# Mutating a minibinder against a DUF4440 protein

The target is a DUF4440 domain-containing protein from Deinococcus.

Target sequence: MKRLLLLSLLTALTGASAQTNKPSDAQLLAGAKTFFAEYLAAHAANDGKRVASLYHDSARIIVTRQSATTGNRTLELTGAQYKKLAVSVPLTETPDRYFNVSYQVKGAFVQISAQRQSLSRGYTAPNILFVQPDAAGRFWIMAEQGVQVVK

Starting minibinder: MSIARKKFVPNDLTNEQLAELTALYILVQYDADSVDIERSDDAFTFIFTDANGRDRRIRIPIEP

All structures here are computed rather than measured, as is every verdict on whether a mutation strengthens, weakens or maintains binding.

## Round 1: I58Q

The starting design is the first template, and it has no reliable placement on the target. I58Q puts a polar amide in place of Ile58, in the binder's third strand. In the prediction, this seems to hurt binding. The variant cannot be placed either, so no contacts explain the loss, and Ile58 stays.

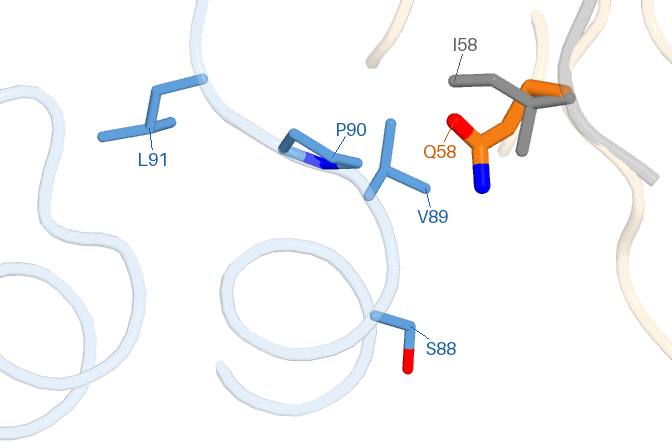
I58Q near target Ser88, Val89, Pro90 and Leu91, with the old side chain gray, the new one orange and target residues blue. Throughout, dashed lines are the polar contacts of just the one model drawn; the description keeps to bonds found in a majority of the models.

## Round 2: L21M

Leu21, in the binder's second helix, has no known partners and becomes a more flexible methionine. Here L21M lowers predicted binding. The binding mode remains unresolved, leaving the cause open, and the template is kept.

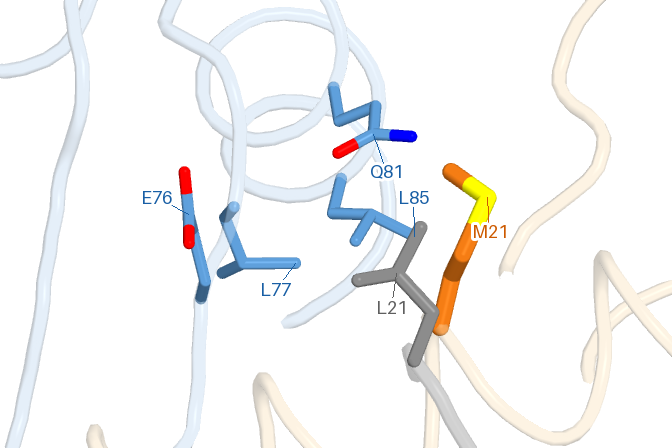
L21M near target Glu76, Leu77, Gln81 and Leu85.

## Round 3: L18K, L24F and D31G

L18K and L24F alter the binder's second helix, while D31G removes a loop carboxylate; none of the old residues has assignable contacts. Introducing them is expected to leave binding about where it was. Placement is still uncertain, and opposing effects could be cancelling. The mutations are not adopted.

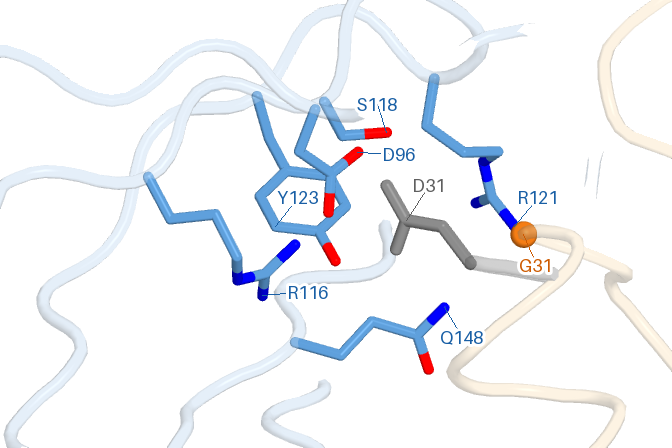
D31G near target Arg116, Ser118, Arg121 and Tyr123.

## Round 4: L21I, Y25W and D31Q

L21I and Y25W reshape the binder's second helix, and D31Q neutralizes the loop aspartate, again with no known contacts to start from. With this combination, modelled binding suffers. No dependable complex emerges and no single mutation can be blamed, so the template stands.

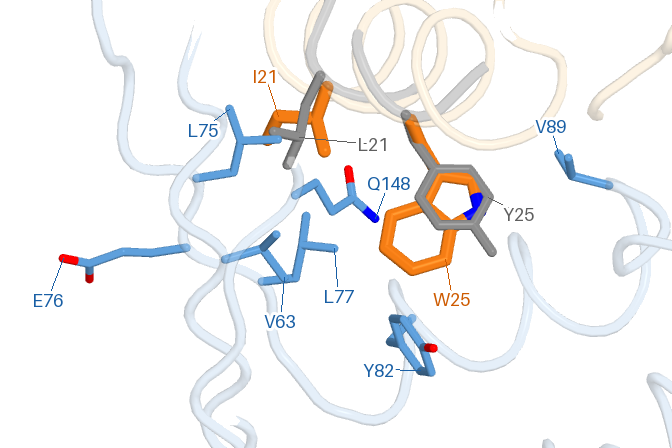
Y25W and L21I near target Leu75, Leu77, Tyr82 and Val89, with the old binder laid onto the new pose.

## Round 5: Y25F

Y25F removes the hydroxyl from Tyr25, a residue of the binder's second helix whose partners are unknown. With this mutation built in, the target is predicted to find the binder a tighter partner.

A credible complex appears, with Phe25 nestled against target Tyr82, Leu85, Ala86, Val89 and Leu91. This largely hydrophobic patch probably welcomes a ring that has no hydroxyl to bury. Y25F enters the template.

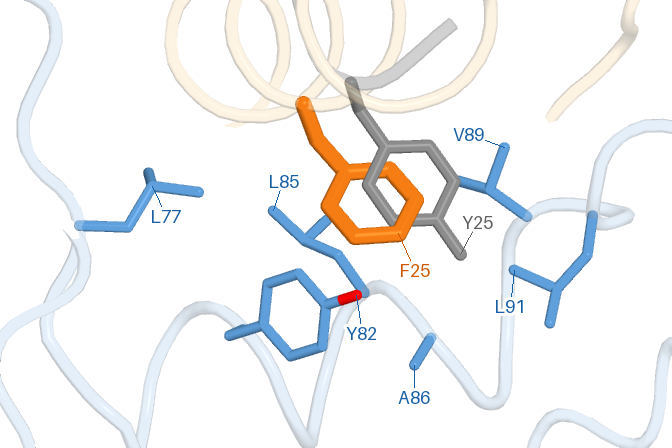
Y25F among target Leu77, Tyr82, Leu85, Ala86, Val89 and Leu91.

## Round 6: F25L

F25L replaces the binder's ring on that hydrophobic patch with a smaller, branched side chain. Introducing it sharply lowers predicted affinity. The binder no longer docks convincingly, suggesting that hydrophobicity is insufficient without the ring's size and flat shape. Phe25 stays.

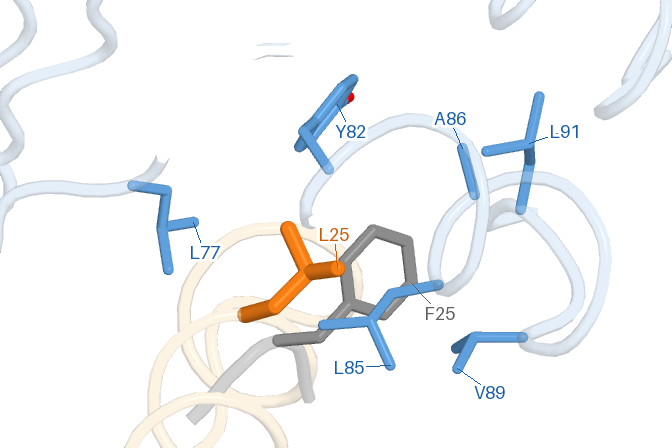
F25L near target Tyr82, Leu85 and Val89.

## Round 7: A32W

The binder's loop residue Ala32, whose backbone hydrogen-bonds to target Arg65, becomes tryptophan. In the model, A32W seems to hurt binding badly. The complex becomes uncertain, perhaps because the bulky indole disturbs the loop conformation that presents this backbone. Ala32 is retained.

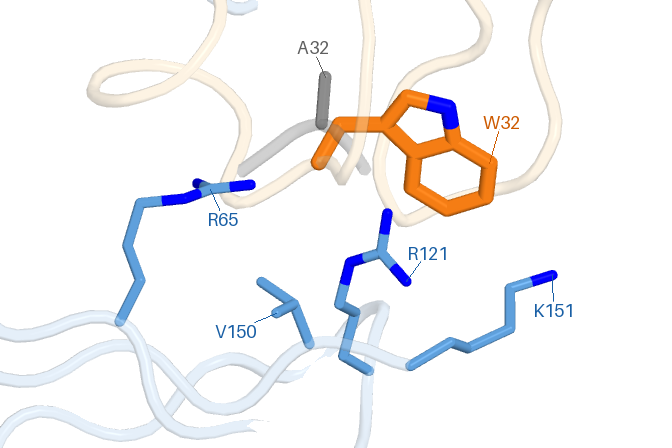
A32W near target Arg65, Arg121, Val150 and Lys151, with the variant laid onto the earlier pose.

## Round 8: L21E

Binder Leu21 now rests against target Gln81 and Leu85, and L21E gives it a negative charge. Here the mutation lowers computed binding. No trustworthy placement remains; a carboxylate is plausibly costly to strip of water beside target Leu85. The template is unchanged.

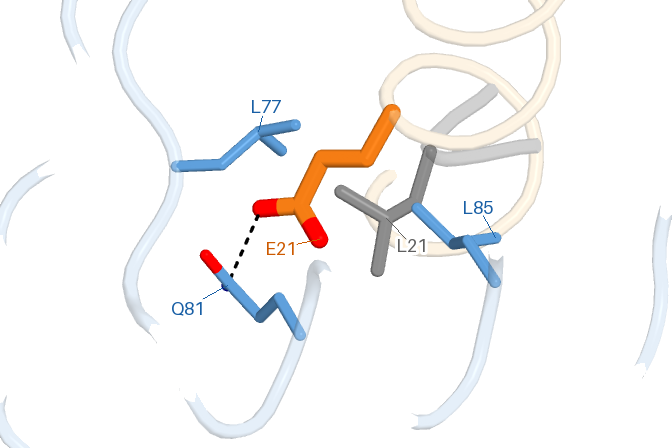
L21E near target Leu77, Gln81 and Leu85.

## Round 9: K6L, P10F and N52T

K6L, in the binder's first helix, and P10F, in the following loop, replace residues with no consistent target contact. N52T changes a loop residue that grazes target Thr94 and Ser120. Introducing the three is predicted to raise binding greatly.

The binder shifts. Its Leu6 meets target Lys84 and Leu85, its Phe10 lies against target Leu77, Gln81 and Leu85, and its Thr52 just brushes target Thr94. Binder Val9 gains contact with target Lys84 and Gln81, including a backbone hydrogen bond to the latter, while some second-helix contacts disappear. Wider hydrophobic coverage of the target helix may explain the gain, though this round isolates no mutation. All three join the template.

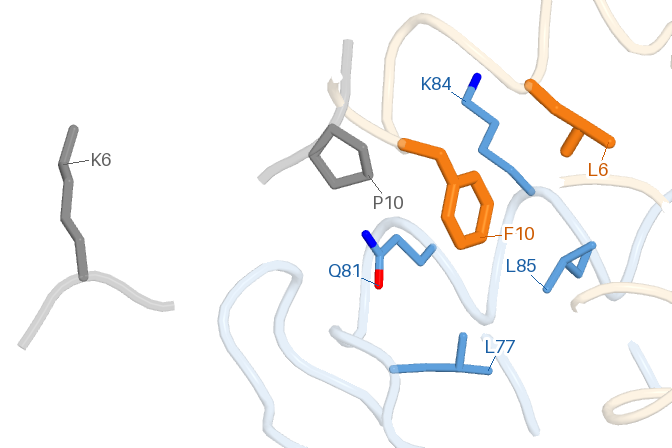
P10F and K6L near target Leu77, Gln81, Lys84 and Leu85, with the old binder laid onto the new pose.

## Round 10: F10S

F10S puts a small polar residue where binder Phe10 covers target Leu77, Gln81 and Leu85. With this change, predicted binding suffers heavily.

Ser10 finds no lasting partner, and the binder moves, losing its Leu6 contacts and its Val9 hydrogen bond despite new contacts elsewhere. The ring probably anchors this whole segment, and it is kept.

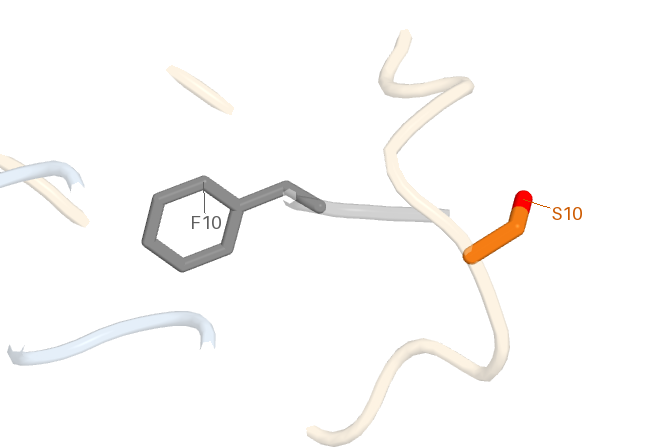
F10S, with the old binder laid onto the new pose and no target residue close enough to draw.

## Round 11: V9W, D33S and A51L

V9W enlarges the binder residue beside target Gln81 and Lys84. In the binder's loops, D33S removes a salt bridge to target Arg121, and A51L enlarges a residue touching that same arginine. If these are built in, the target is expected to find the binder a much looser partner.

The placement becomes unreliable. Crowding or the lost charge pair could be responsible, but the effects cannot be separated. None is carried forward.

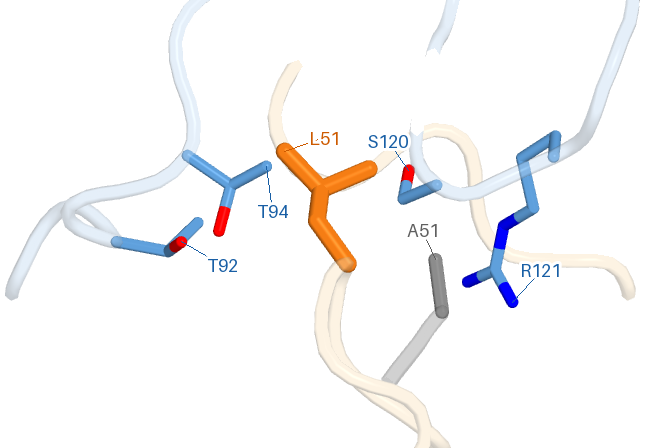
A51L near target Thr92, Thr94, Ser120 and Arg121.

## Round 12: L6Y, F25W and D31E

L6Y enlarges the binder residue on target Lys84 and Leu85, and F25W enlarges the ring on the hydrophobic patch. D31E lengthens an aspartate that hydrogen-bonds to target Ser118 and Tyr123 and, through the backbone, Arg121. Introducing these into the binder greatly lowers its modelled affinity.

Binder Tyr6 moves to target Val87 and Ser88, Trp25 trades target Leu77 for Leu91, and binder Val9 loses its contacts. Glu31 keeps the hydrogen bonds and gains a salt bridge to target Arg116, but approaches the like charge of target Asp96. Bulk, repulsion or both may be at fault. The template stands.

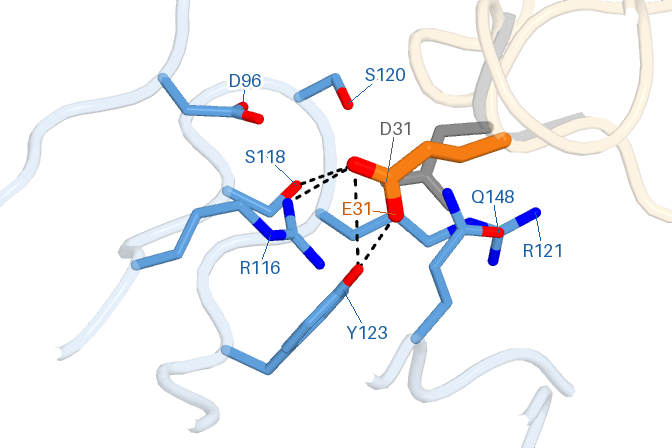
D31E near target Asp96, Arg116, Ser118, Arg121 and Tyr123.

## Round 13: L27K

Leu27, in the binder's second helix, leans on target Arg65 and makes a backbone hydrogen bond to it. L27K puts a positive charge there, and computationally it seems to hurt binding severely. The complex is no longer well defined, plausibly because lysine and arginine repel. Leu27 stays.

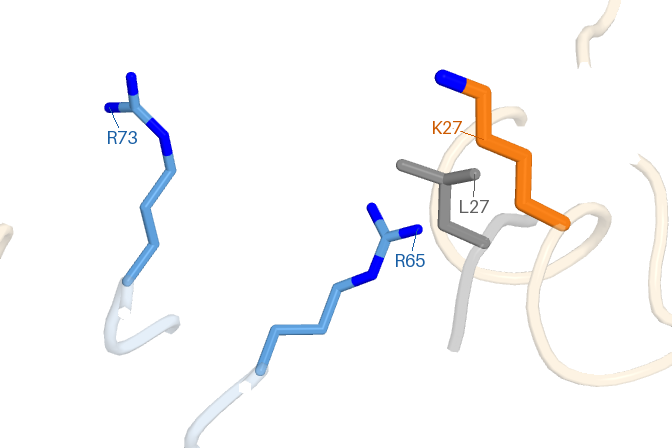
L27K near target Arg65 and Arg73.

## Round 14: T22I

Thr22, in the binder's second helix, touches target Leu85 and becomes isoleucine. Here T22I raises predicted binding substantially.

The contacts do not explain this: Ile22 only skims target Leu85 and Val89, and binder Phe25, Ile58 and Ile60 lose touch with target Ala86, Val89 and Ser88, respectively. Isoleucine may simply suit the helix and its nonpolar surroundings better. T22I enters the template.

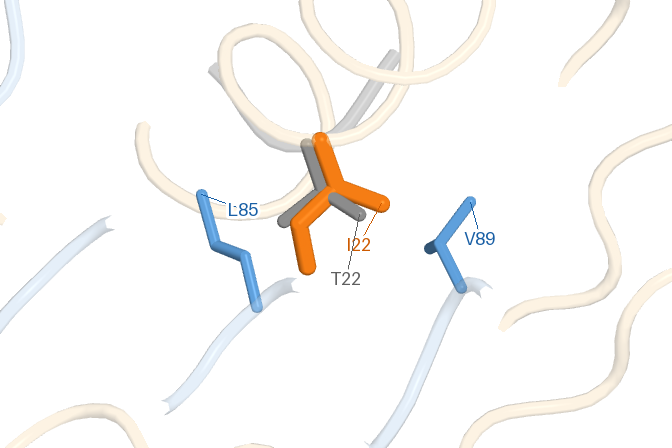
T22I near target Leu85 and Val89.

## Round 15: L6K

L6K restores the original lysine where binder Leu6 contacts target Lys84 and Leu85. Introducing it is expected to lower binding steeply.

Lys6 makes no stable contact, and binder Met1 and Val9 also lose interactions. This reversal shows that Leu6 matters in its own right, probably because it offers nonpolar surface without placing a like charge near target Lys84. Leu6 remains.

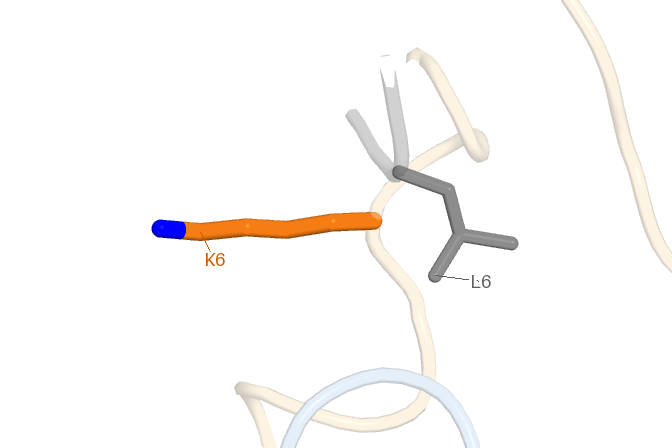
L6K, with the old binder laid onto the new pose and no target residue near enough to show.

## Round 16: F10H

F10H places a smaller, polar ring where binder Phe10 meets target Leu77, Gln81 and Leu85. For this mutation, computed binding suffers greatly.

His10 touches and hydrogen-bonds to target Gln81 but reaches neither leucine. The polar bond apparently cannot repay the lost hydrophobic contact, so Phe10 stays.

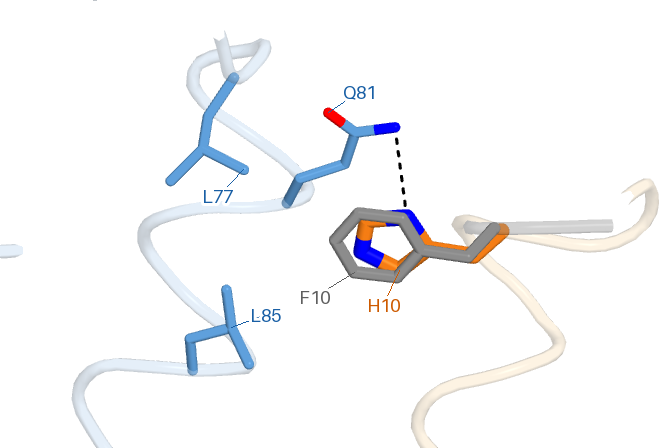
F10H near target Leu77, Gln81 and Leu85.

## Round 17: F10L

F10L offers the same target residues a nonpolar side chain without a ring. If it is built in, the target is predicted to find the binder a far looser partner.

Leu10 reaches only target Gln81, and binder Met1, Leu6 and Val9 lose interactions. Taken with serine and histidine, this suggests the position needs both reach and hydrophobicity. The template keeps Phe10.

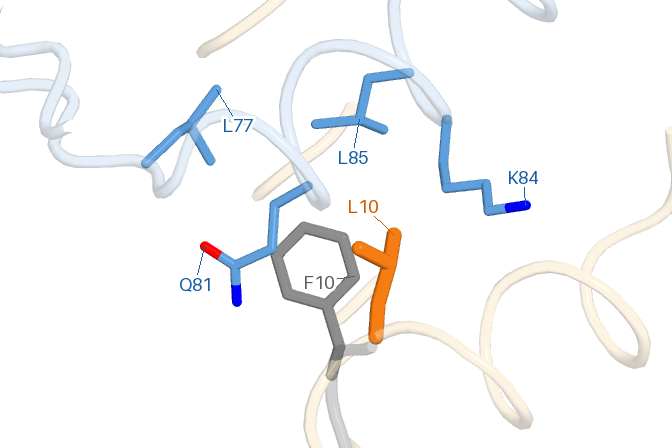
F10L near target Leu77, Gln81, Lys84 and Leu85.

## Round 18: L27I

L27I changes the branching of binder Leu27, which lies along target Arg65. Introducing it leaves predicted affinity roughly unchanged.

Ile27 still touches the arginine but loses the backbone hydrogen bond. Binder Asp31 gains a salt bridge to target Arg65, while other contacts come and go. These changes may balance out, and Leu27 is retained.

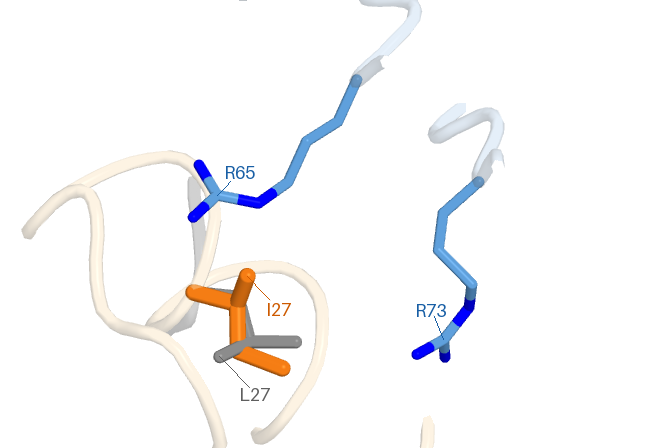
L27I near target Arg65 and Arg73.

## Round 19: F25M

F25M substitutes a flexible chain for the binder ring contacting target Leu77, Tyr82, Leu85 and Val89. In the prediction, it seems to hurt binding badly. As with leucine, the binder loses its defined placement, again suggesting that this patch prefers a rigid phenyl ring. Phe25 stays.

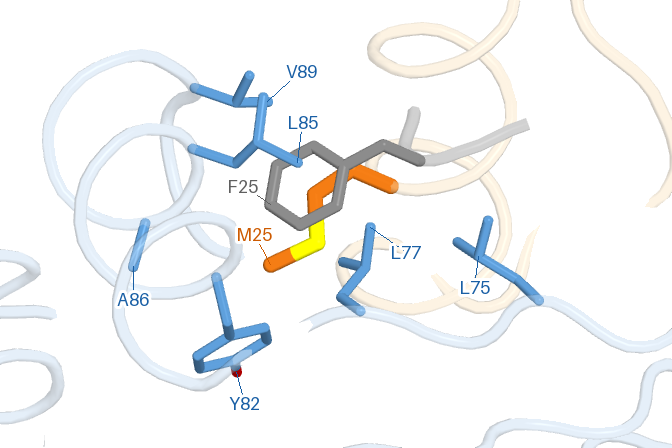
F25M near target Leu77, Tyr82, Leu85 and Val89.

## What the target wants from a binder

The best design carries K6L, P10F, T22I, Y25F and N52T. It has a confidently modelled interface and is predicted to bind far better than the start.

Final sequence: MSIARLKFVFNDLTNEQLAELIALFILVQYDADSVDIERSDDAFTFIFTDATGRDRRIRIPIEP

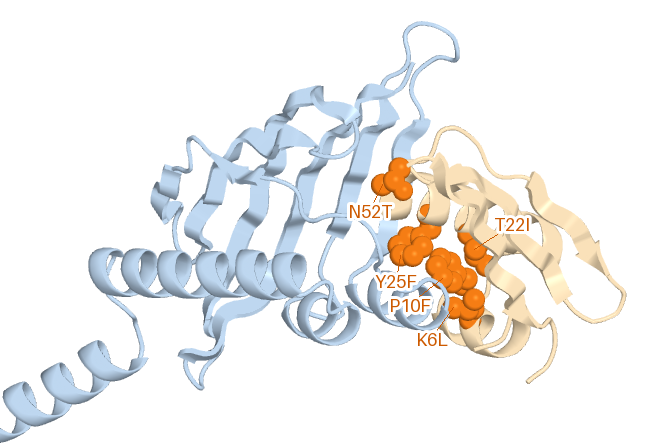
The final complex, with the target pale blue, the binder pale orange and side chains that differ from the start as orange spheres.

The predictions favor hydrophobic coverage of the target surface around Leu77, Tyr82, Leu85 and Val89. Phenylalanine is the best residue tried at binder positions 10 and 25, supported by leucine at 6 and by Val9's backbone hydrogen bond to target Gln81. Isoleucine is favored over threonine at binder position 22 despite little direct contact, while the contribution of N52T is unknown.

The neighbouring surface is more polar. Binder Leu27, Val28 and Ala32 engage target Arg65, with either leucine or isoleucine acceptable at 27. Binder Tyr30 hydrogen-bonds to target Pro90 and Thr92, binder Asp31 to target Ser118 and Tyr123, and binder Asp33 pairs with target Arg121, although none of these three is tested alone.

The predictions disfavor lysine at binder positions 6 and 27, glutamate or methionine at 21, tryptophan at 32, and smaller or more polar replacements for either phenylalanine.